# Side-chain replacements in a minibinder against DinB

The target was the damage-inducible protein DinB from Bacillales.

Target sequence: MSGFQWCEQLKEDELLKKRTGGAGSILHTLLHIADVEYSWIRAIQGLGDTIVDFEEYRSLTEARQLSDSFRKDIRSYFAEGLIAASDFTVSVPWDDEDFSKNEILHHIIAHEIHHIGQLSVWARELGLAPVSANFLGRDL

Starting binder sequence: GEVFAEIETPGGWVMRAERDGDIYTIYVREVNSTIPDKTLVVDASNAKSKDEKLDLAVRAIIEAIENEPNEDVQTIAALFIMLLVIERSQ

Co-folded model of the target and the binder:
């Protein structure tokens, strides 16, 4: 389970509660995952950066809607442009360094795995069993 | 079948691609389950290159998750697509 599904059990106070680690709260960490994924895929396409103001989001529904919108665009990119793509150099608007497309994709993978790990620790601290244990009981 | 790509997420999901000749089986499951939540069979026998075979796999995954309601499955599938794209680039 990612953070969205088990977070359905949480009230808004818990989603927004300040925590050590991640992007400072469960909700902001979910937004951060989506923002980083989208910003780097846009950079690969040579598109401008998008600005997400995390303070405008207060509910899981809002964060889910943003993530769904971003992932729809990302799936279109992969569907339309990938069959023959070789690696290439990408300049990003927020950094003086250049990156390869493959370095960016590795970064997205590592970043999401890292933050899913943070969300999993918080779920356990809240008395919600890790996804694998609760999933067997919760889905059924 | 020969495993040629795999990701496991800390949330307890595994996505894996196995190959038997030109038939790819791609599935997603919970790490503690032997029963996949989703299985795709991709027949790559008409593809002309490794790149075309991987492209068939990527496109099958994109199609399968377009309306997937389980966000954990969507997340691991998105990462898996990125892994396969990296593999195409060698």
């Amino acid at each position: 389970m990612s953070g969205f599904q088990w977070c359905e059990q949480l009230k808004e106070d818990e989603l927004l509660k300040k925590r050590t680690g991640g992007a400072g709260s469960i909700l902001h960490t979910l937004l951060h995952i989506a923002d980083v994924e989208y910003s780097w895929i846009r950079a690969i396409q040579g598109l401008g950066d998008t600005i997400v103001d995390f303070e405008e989001y207060r509910s899981l529904t809002e964060a889910r809607q943003l993530s769904d919108s971003f992932r729809k665009d990302i799936r279109s990119y992969f569907a339309e442009g990938l069959i023959a793509a070789s690696d290439f150099t990408v300049s990003v608007p927020w950094d003086d360094e250049d990156f390869s497309k493959n370095e960016i994709l590795h970064h997205i993978i590592a970043h999401e795995i890292h933050h899913i790990g943070q969300l999993s620790v918080w779920a356990r601290e809240l008395g919600l069993a890790p996804v694998s244990a609760n999933f067997l009981g919760r889905d059924l | 079948g020969e495993v040629f790509a795999e990701i496991e997420t800390p949330g307890g999901w595994v996505m894996r691609a196995e190959r038997d000749g030109d038939i790819y089986t791609i599935y997603v499951r919970e790490v503690n389950s032997t029963i996949p939540d989703k299985t795709l069979v991709v027949d790559a026998s008409n593809a002309k290159s490794k790149d075309e075979k991987l492209d068939l796999a990527v496109r099958a995954i994109i199609e399968a998750i377009e309306n997937e309601p389980n966000e954990d499955v969507q997340t691991i599938a998105a990462l898996f697509i990125m892994l396969l794209v990296i593999e195409r680039s060698q």

Every structure and binding outcome described here was predicted by computation, and none was measured.

## 1. E71Y

The first variant put tyrosine at Glu71, in the binder's second helix. The glutamate lay against the target's Phe4 and formed a salt bridge with Arg64, although it also sat near the like-charged Asp68.

The variant ranked far worse than its parent, the starting design, and was dropped. The model could not place it reliably on the target, so tyrosine's contacts were unknown. Losing the charge that paired with Arg64 may have contributed.

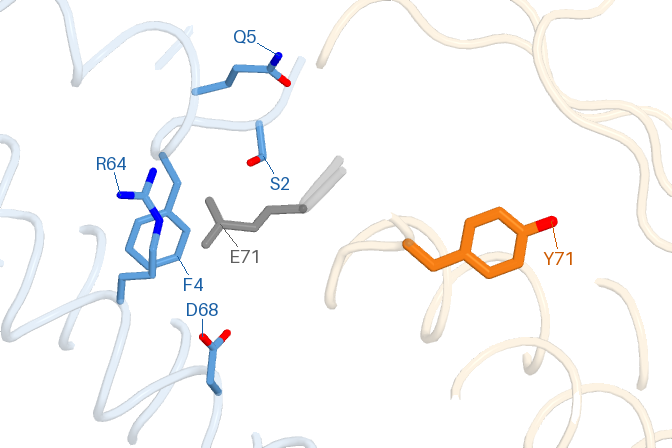
E71Y laid onto the parent's pose, with the old side chain gray, the new one orange, and target residues including Phe4, Arg64 and Asp68 blue. Dashes in these pictures mark polar contacts in a single prediction; a bond that most other predictions lack is treated as absent in the text.

## 2. N70H

Histidine replaced Asn70, a binder loop residue that only grazed the target's Gln5.

By the model, this variant was far less likely to bind, and Asn70 stayed. No dependable pose emerged, and so faint an original contact did not explain the result. Asparagine may have supported the loop's shape just before the second helix.

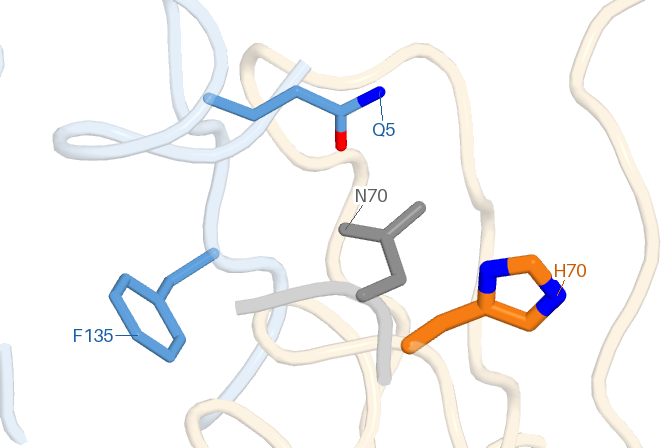
N70H beside the target's Gln5 and Phe135.

## 3. D72P

Asp72, near the start of the binder's second helix, was changed to proline. It had rested on the target's Ser2 and hydrogen-bonded to it.

The replacement was expected to hurt greatly and was not kept. The binder's placement became uncertain. Proline's side chain cannot hydrogen-bond and its ring restricts the backbone, and either property could have mattered.

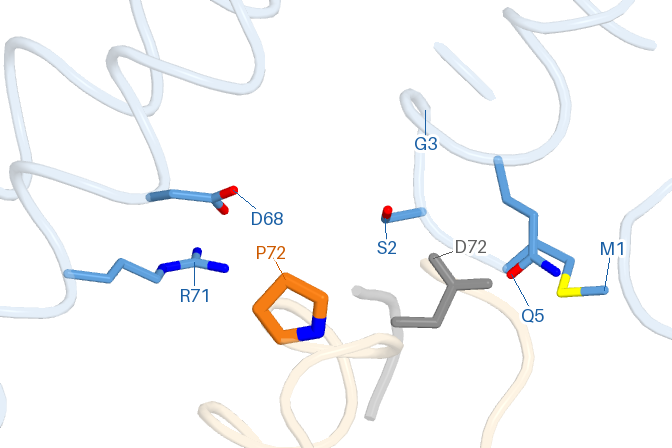
D72P laid onto the parent's pose, near the target's Ser2, Gln5, Asp68 and Arg71.

## 4. D55Q

In the binder's first helix, glutamine took the place of Asp55, which had scarcely reached the target's Ala84.

This variant ranked better and became the parent. Gln55 settled against the target's Gly81. The target's Arg75 gained contact with binder Ile62, while losing its contact with Ile65 and its hydrogen bond to Gln74. A longer, neutral side chain probably suited the target loop around Gly81, since an amide can donate hydrogen bonds to backbone carbonyls that would repel a carboxylate.

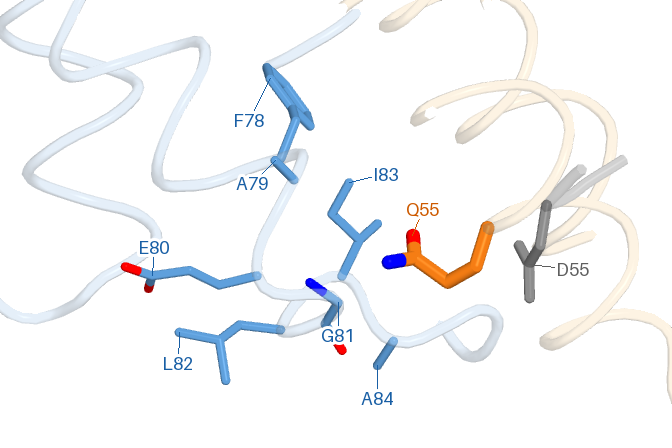
D55Q alongside the target segment from Phe78 to Ala84.

## 5. N32S

The binder's loop residue Asn32, in marginal contact with the target's Asn134, was shortened to serine.

The ranking was essentially unchanged, so the parent stood. Ser32 made no consistent contact, suggesting that the touch on Asn134 had contributed little.

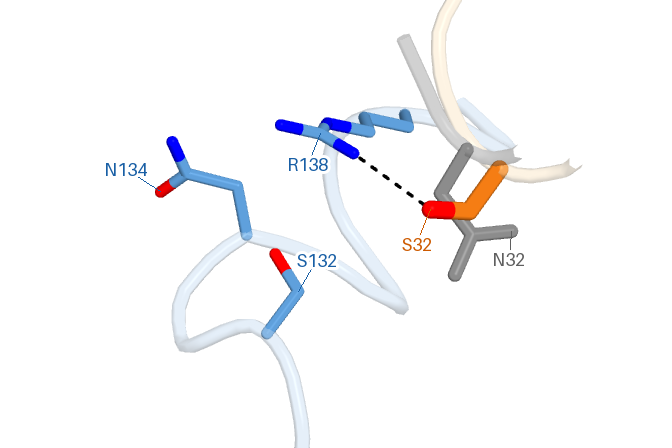
N32S near the target's Ser132, Asn134 and Arg138.

## 6. P10L

Leucine replaced Pro10, which sat in a binder loop and nestled against Ile113, Ile116 and Gly117 on a target helix.

The model judged the variant less likely to bind, and proline was retained. Leu10 kept only the Ile116 contact, and the binder shifted. Its Leu54 and Gln55 now met the target's Ala84, but its Ile7 left the target's Ile113 and its Val85 left Phe78. Compact, rigid proline probably fitted the shallow surface at Gly117 better than a longer, branched side chain did.

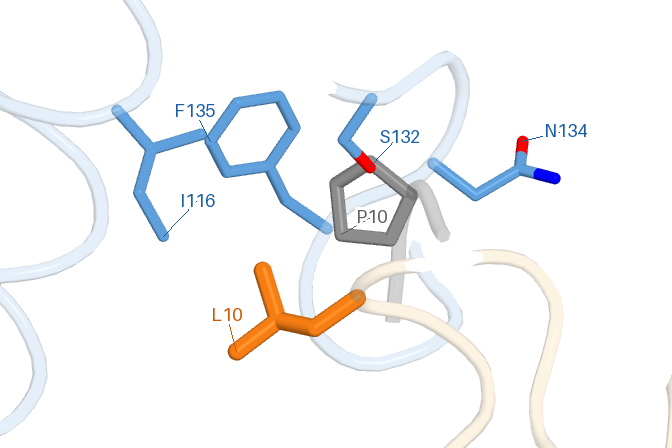
P10L with the old binder laid onto the new pose, beside the target's Ile116, Ser132, Asn134 and Phe135.

## 7. L54W

Leu54, in the binder's first helix, had no persistent target contact in the parent. It was replaced with tryptophan.

The variant ranked far worse and was discarded. It had no trustworthy pose, so contacts offered no explanation. The large ring might have crowded the nearby target loop or disturbed the binder's own packing.

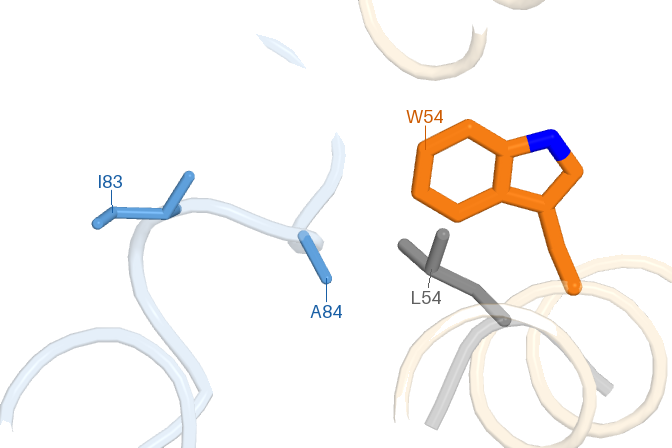
L54W next to the target's Ile83 and Ala84.

## 8. A78D

Aspartate was introduced at Ala78 in the binder's second helix, where the methyl group had just brushed the target's Glu37.

This replacement was expected to help, and it joined D55Q in the parent. Asp78 lay against the target's Arg71 and formed a salt bridge with Arg75. Binder Gln55 gained a hydrogen bond to the backbone of target Gly81, and the backbone of binder Pro69 gained one to target Gln5, while binder Thr75 lost its bond to Arg71. The arginines' positive charge probably outweighed any repulsion from Glu37. An alanine's nearest neighbor can thus be a poor guide to what a longer side chain will reach.

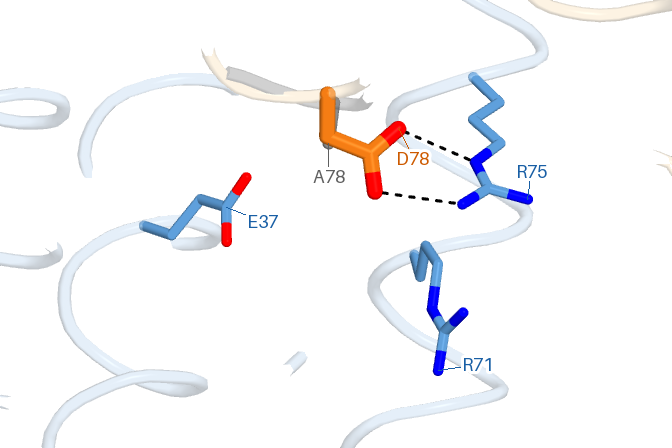
A78D among the target's Glu37, Arg71 and Arg75.

## 9. S89I

Ser89, in the binder's tail, was changed to isoleucine. It had touched the target's Ser86 and hydrogen-bonded to Asn102.

By the model, binding was about as likely as before, and the parent was kept. Ile89 found no regular partner, and binder Thr75 lost contact with the target's Met1. The serine's hydrogen bond was apparently dispensable, as is common at an interface edge where water competes.

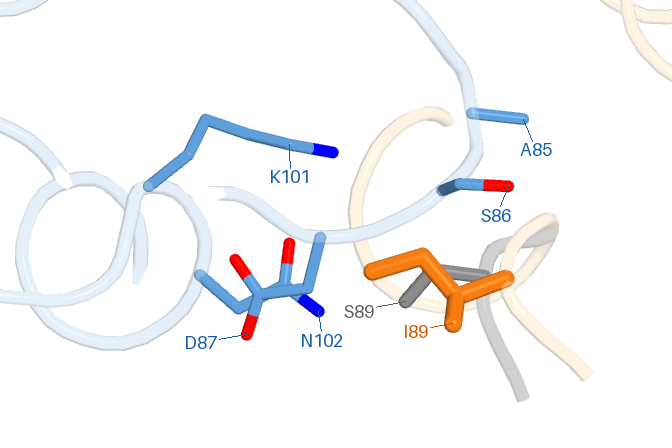
S89I near the target's Ser86, Lys101 and Asn102.

## 10. G11A and R88S

This variant combined alanine at the binder's loop residue Gly11 with serine at Arg88 in its second helix. Gly11 had skimmed the target's Ile116, and Arg88 had leaned on Ala85.

The pair ranked better, and both replacements were carried forward. Ala11 lightly touched the target's Ser2, Ile116, Ser120 and Val131, whereas Ser88 hardly reached Ala85. Binder Thr75 lost contact with target Met1. Alanine may have stiffened the loop or filled a small gap, but neither replacement was tried alone, so neither could take the credit.

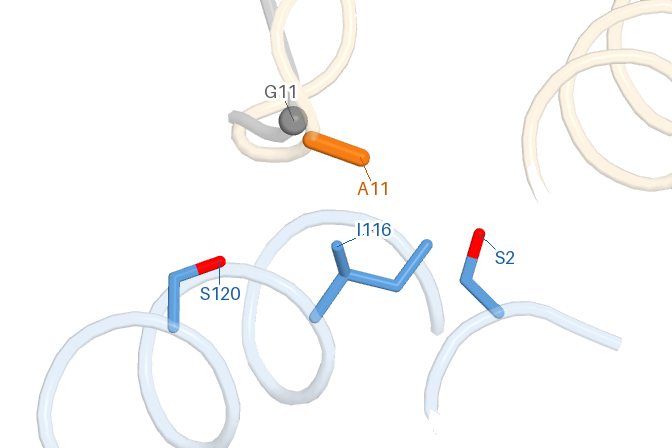
G11A with the target's Ser2, Ile116 and Ser120.

## 11. S33D and E63K

Ser33 in a binder loop became aspartate, and Glu63 in the first helix became lysine. Neither had been in sustained contact with the target.

Together they were expected neither to help nor to hurt, and they were not adopted. The new residues also stayed off the interface, which probably explained why the altered charges were tolerated.

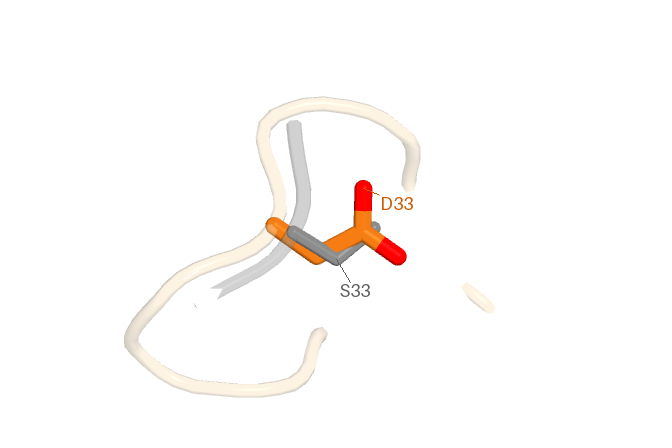
S33D, with no target residue close enough to be drawn.

## 12. P69E

Glutamate replaced Pro69, a binder loop residue whose backbone hydrogen-bonded to the target's Gln5.

The variant ranked about level with the parent, which stayed in place. Glu69 made the same bond. Because that bond used the main chain, the side chain's identity seemed to matter little.

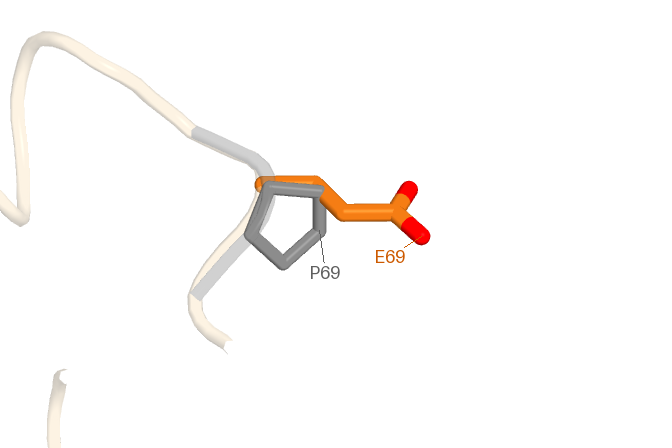
P69E, with no target residue within drawing range.

## 13. D51Y and Q74E

Tyrosine replaced Asp51 in the binder's first helix, and glutamate replaced Gln74 in the second. In this parent, Asp51 hydrogen-bonded to the backbone of the target's Ala85, and Gln74 was again bonded to Arg75.

The model rated the variant far less likely to bind, and both replacements were dropped. Tyr51 lay on the target's Ile83 and hydrogen-bonded to the backbone of Gly81 and Ile83, while Glu74 formed a salt bridge with Arg75. However, binder Gln55 lost its hold on Gly81, and binder Leu54 lost the contact it had by then made with Ala85. Tyrosine may have displaced these neighbors, although the two replacements could not be judged separately. Attractive new contacts did not guarantee a better design.

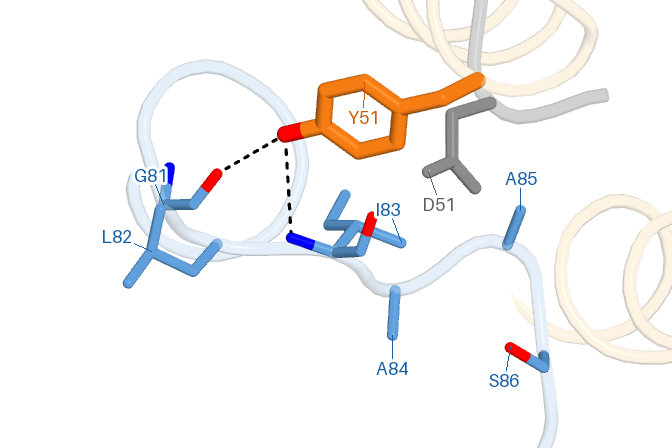
D51Y beside the target segment from Gly81 to Ser86.

## 14. E71Q and I86R

In the binder's second helix, Glu71 became glutamine and Ile86 became arginine. Glu71 had contacted the target's Met1, Phe4 and Gln5, with hydrogen bonds to Gln5 and a salt bridge to Arg64. Ile86 had rested on the target's Asn102, Leu105 and His106.

This combination ranked worse, leaving the parent unchanged. Gln71 merely lay against Arg64, and binder Asp72 traded its bond to target Ser2 for one to the Phe4 backbone. Arg86 gained a hydrogen bond to His106 but left Leu105. As with E71Y, removing the negative charge was a plausible cost, though lost hydrophobic packing at position 86 could equally have been responsible.

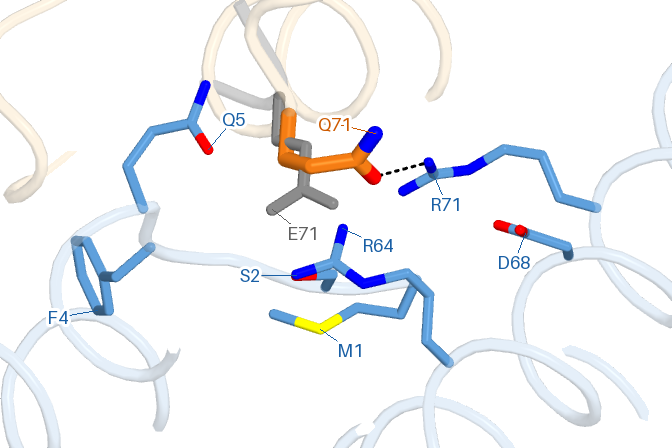
E71Q with target residues including Met1, Phe4, Gln5 and Arg64.

## 15. R59A and N70V

Arg59 in the binder's first helix was cut back to alanine, and its loop residue Asn70 became valine. The arginine had hydrogen-bonded to the backbone of the target's Ala79, while the asparagine had only brushed Gln5.

These replacements were expected to hurt severely and were set aside. Ala59 had no lasting contact, and Val70 still just grazed Gln5. The binder moved, separating its Ile7 from target Ile113 and its Pro10 from Gly117, and bringing its Glu71 near the negative Asp68. The missing arginine bond may have mattered, but N70H had also ranked far worse, so losing Asn70 might have been enough.

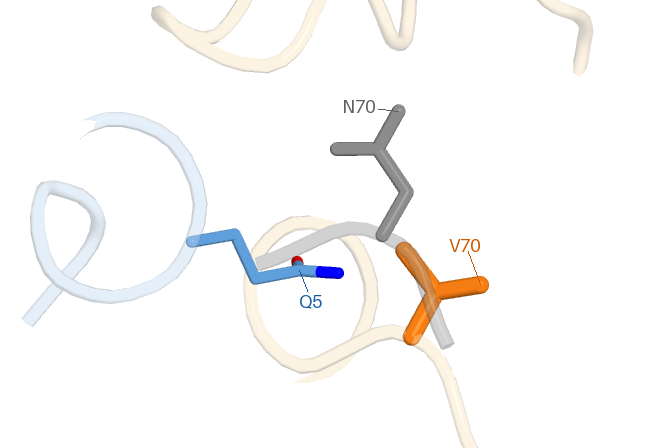
N70V beside the target's Gln5.

## 16. V85I

Val85, in the binder's second helix, was enlarged to isoleucine. It had been tucked among the target's Phe78, Ile83, Lys101 and Leu105.

By the model, the variant was about as likely to bind as the parent, and valine stayed. Ile85 met the same residues, suggesting that the site had room for an extra carbon but gained little from it.

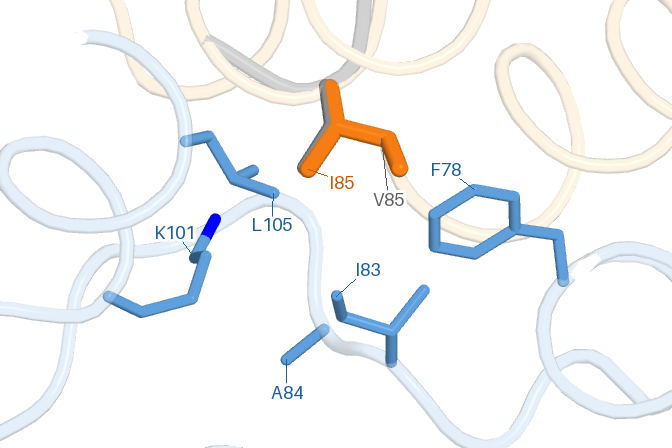
V85I among the target's Phe78, Ile83, Lys101 and Leu105.

## The resulting design and what DinB favors

The best design was variant 10, which carried G11A, D55Q, A78D and R88S. It ranked far better than the start, and its interface was predicted with confidence.

Final binder sequence: GEVFAEIETPAGWVMRAERDGDIYTIYVREVNSTIPDKTLVVDASNAKSKDEKLQLAVRAIIEAIENEPNEDVQTIADLFIMLLVIESSQ

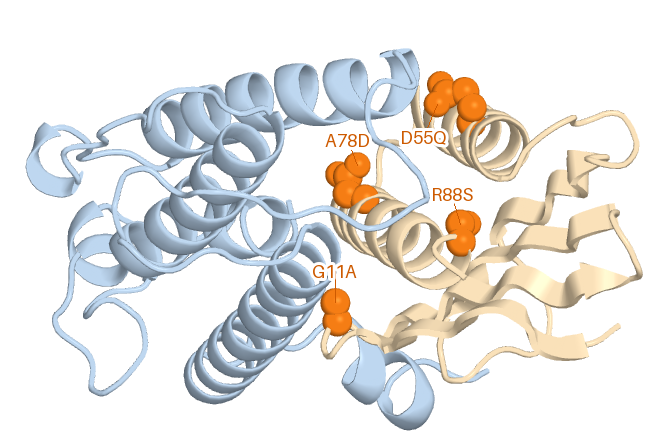
The whole final complex, with the target pale blue, the binder pale orange, and side chains that differ from the start shown as orange spheres.

The predictions favored a hydrophobic face on the binder's second helix. Its Leu79, Ile81, Met82, Val85 and Ile86 covered the target patch around Phe78, Leu105, Ile108 and Ile109, with isoleucine serving about as well at position 85. Nearby, a compact proline at binder position 10 suited the target's Ile113, Ile116 and Gly117.

Around this core, the model preferred acidic side chains at binder position 71, facing target Arg64, and position 78, facing target Arg71 and Arg75. It favored a neutral amide at position 55, which joined binder Asp51 and Arg59 in hydrogen-bonding to the target backbone between Ala79 and Ala85. Binder Asn70 and Asp72 were best left in place, and the small residues Ala11 and Ser88 were favored as a pair.

The predictions argued against aromatic rings at binder positions 54, 70 and 71, proline at 72 and leucine at 10. They also disfavored the pairs D51Y with Q74E, E71Q with I86R, and R59A with N70V. The replacements tried at positions 32, 33, 63, 69 and 89 made little predicted difference.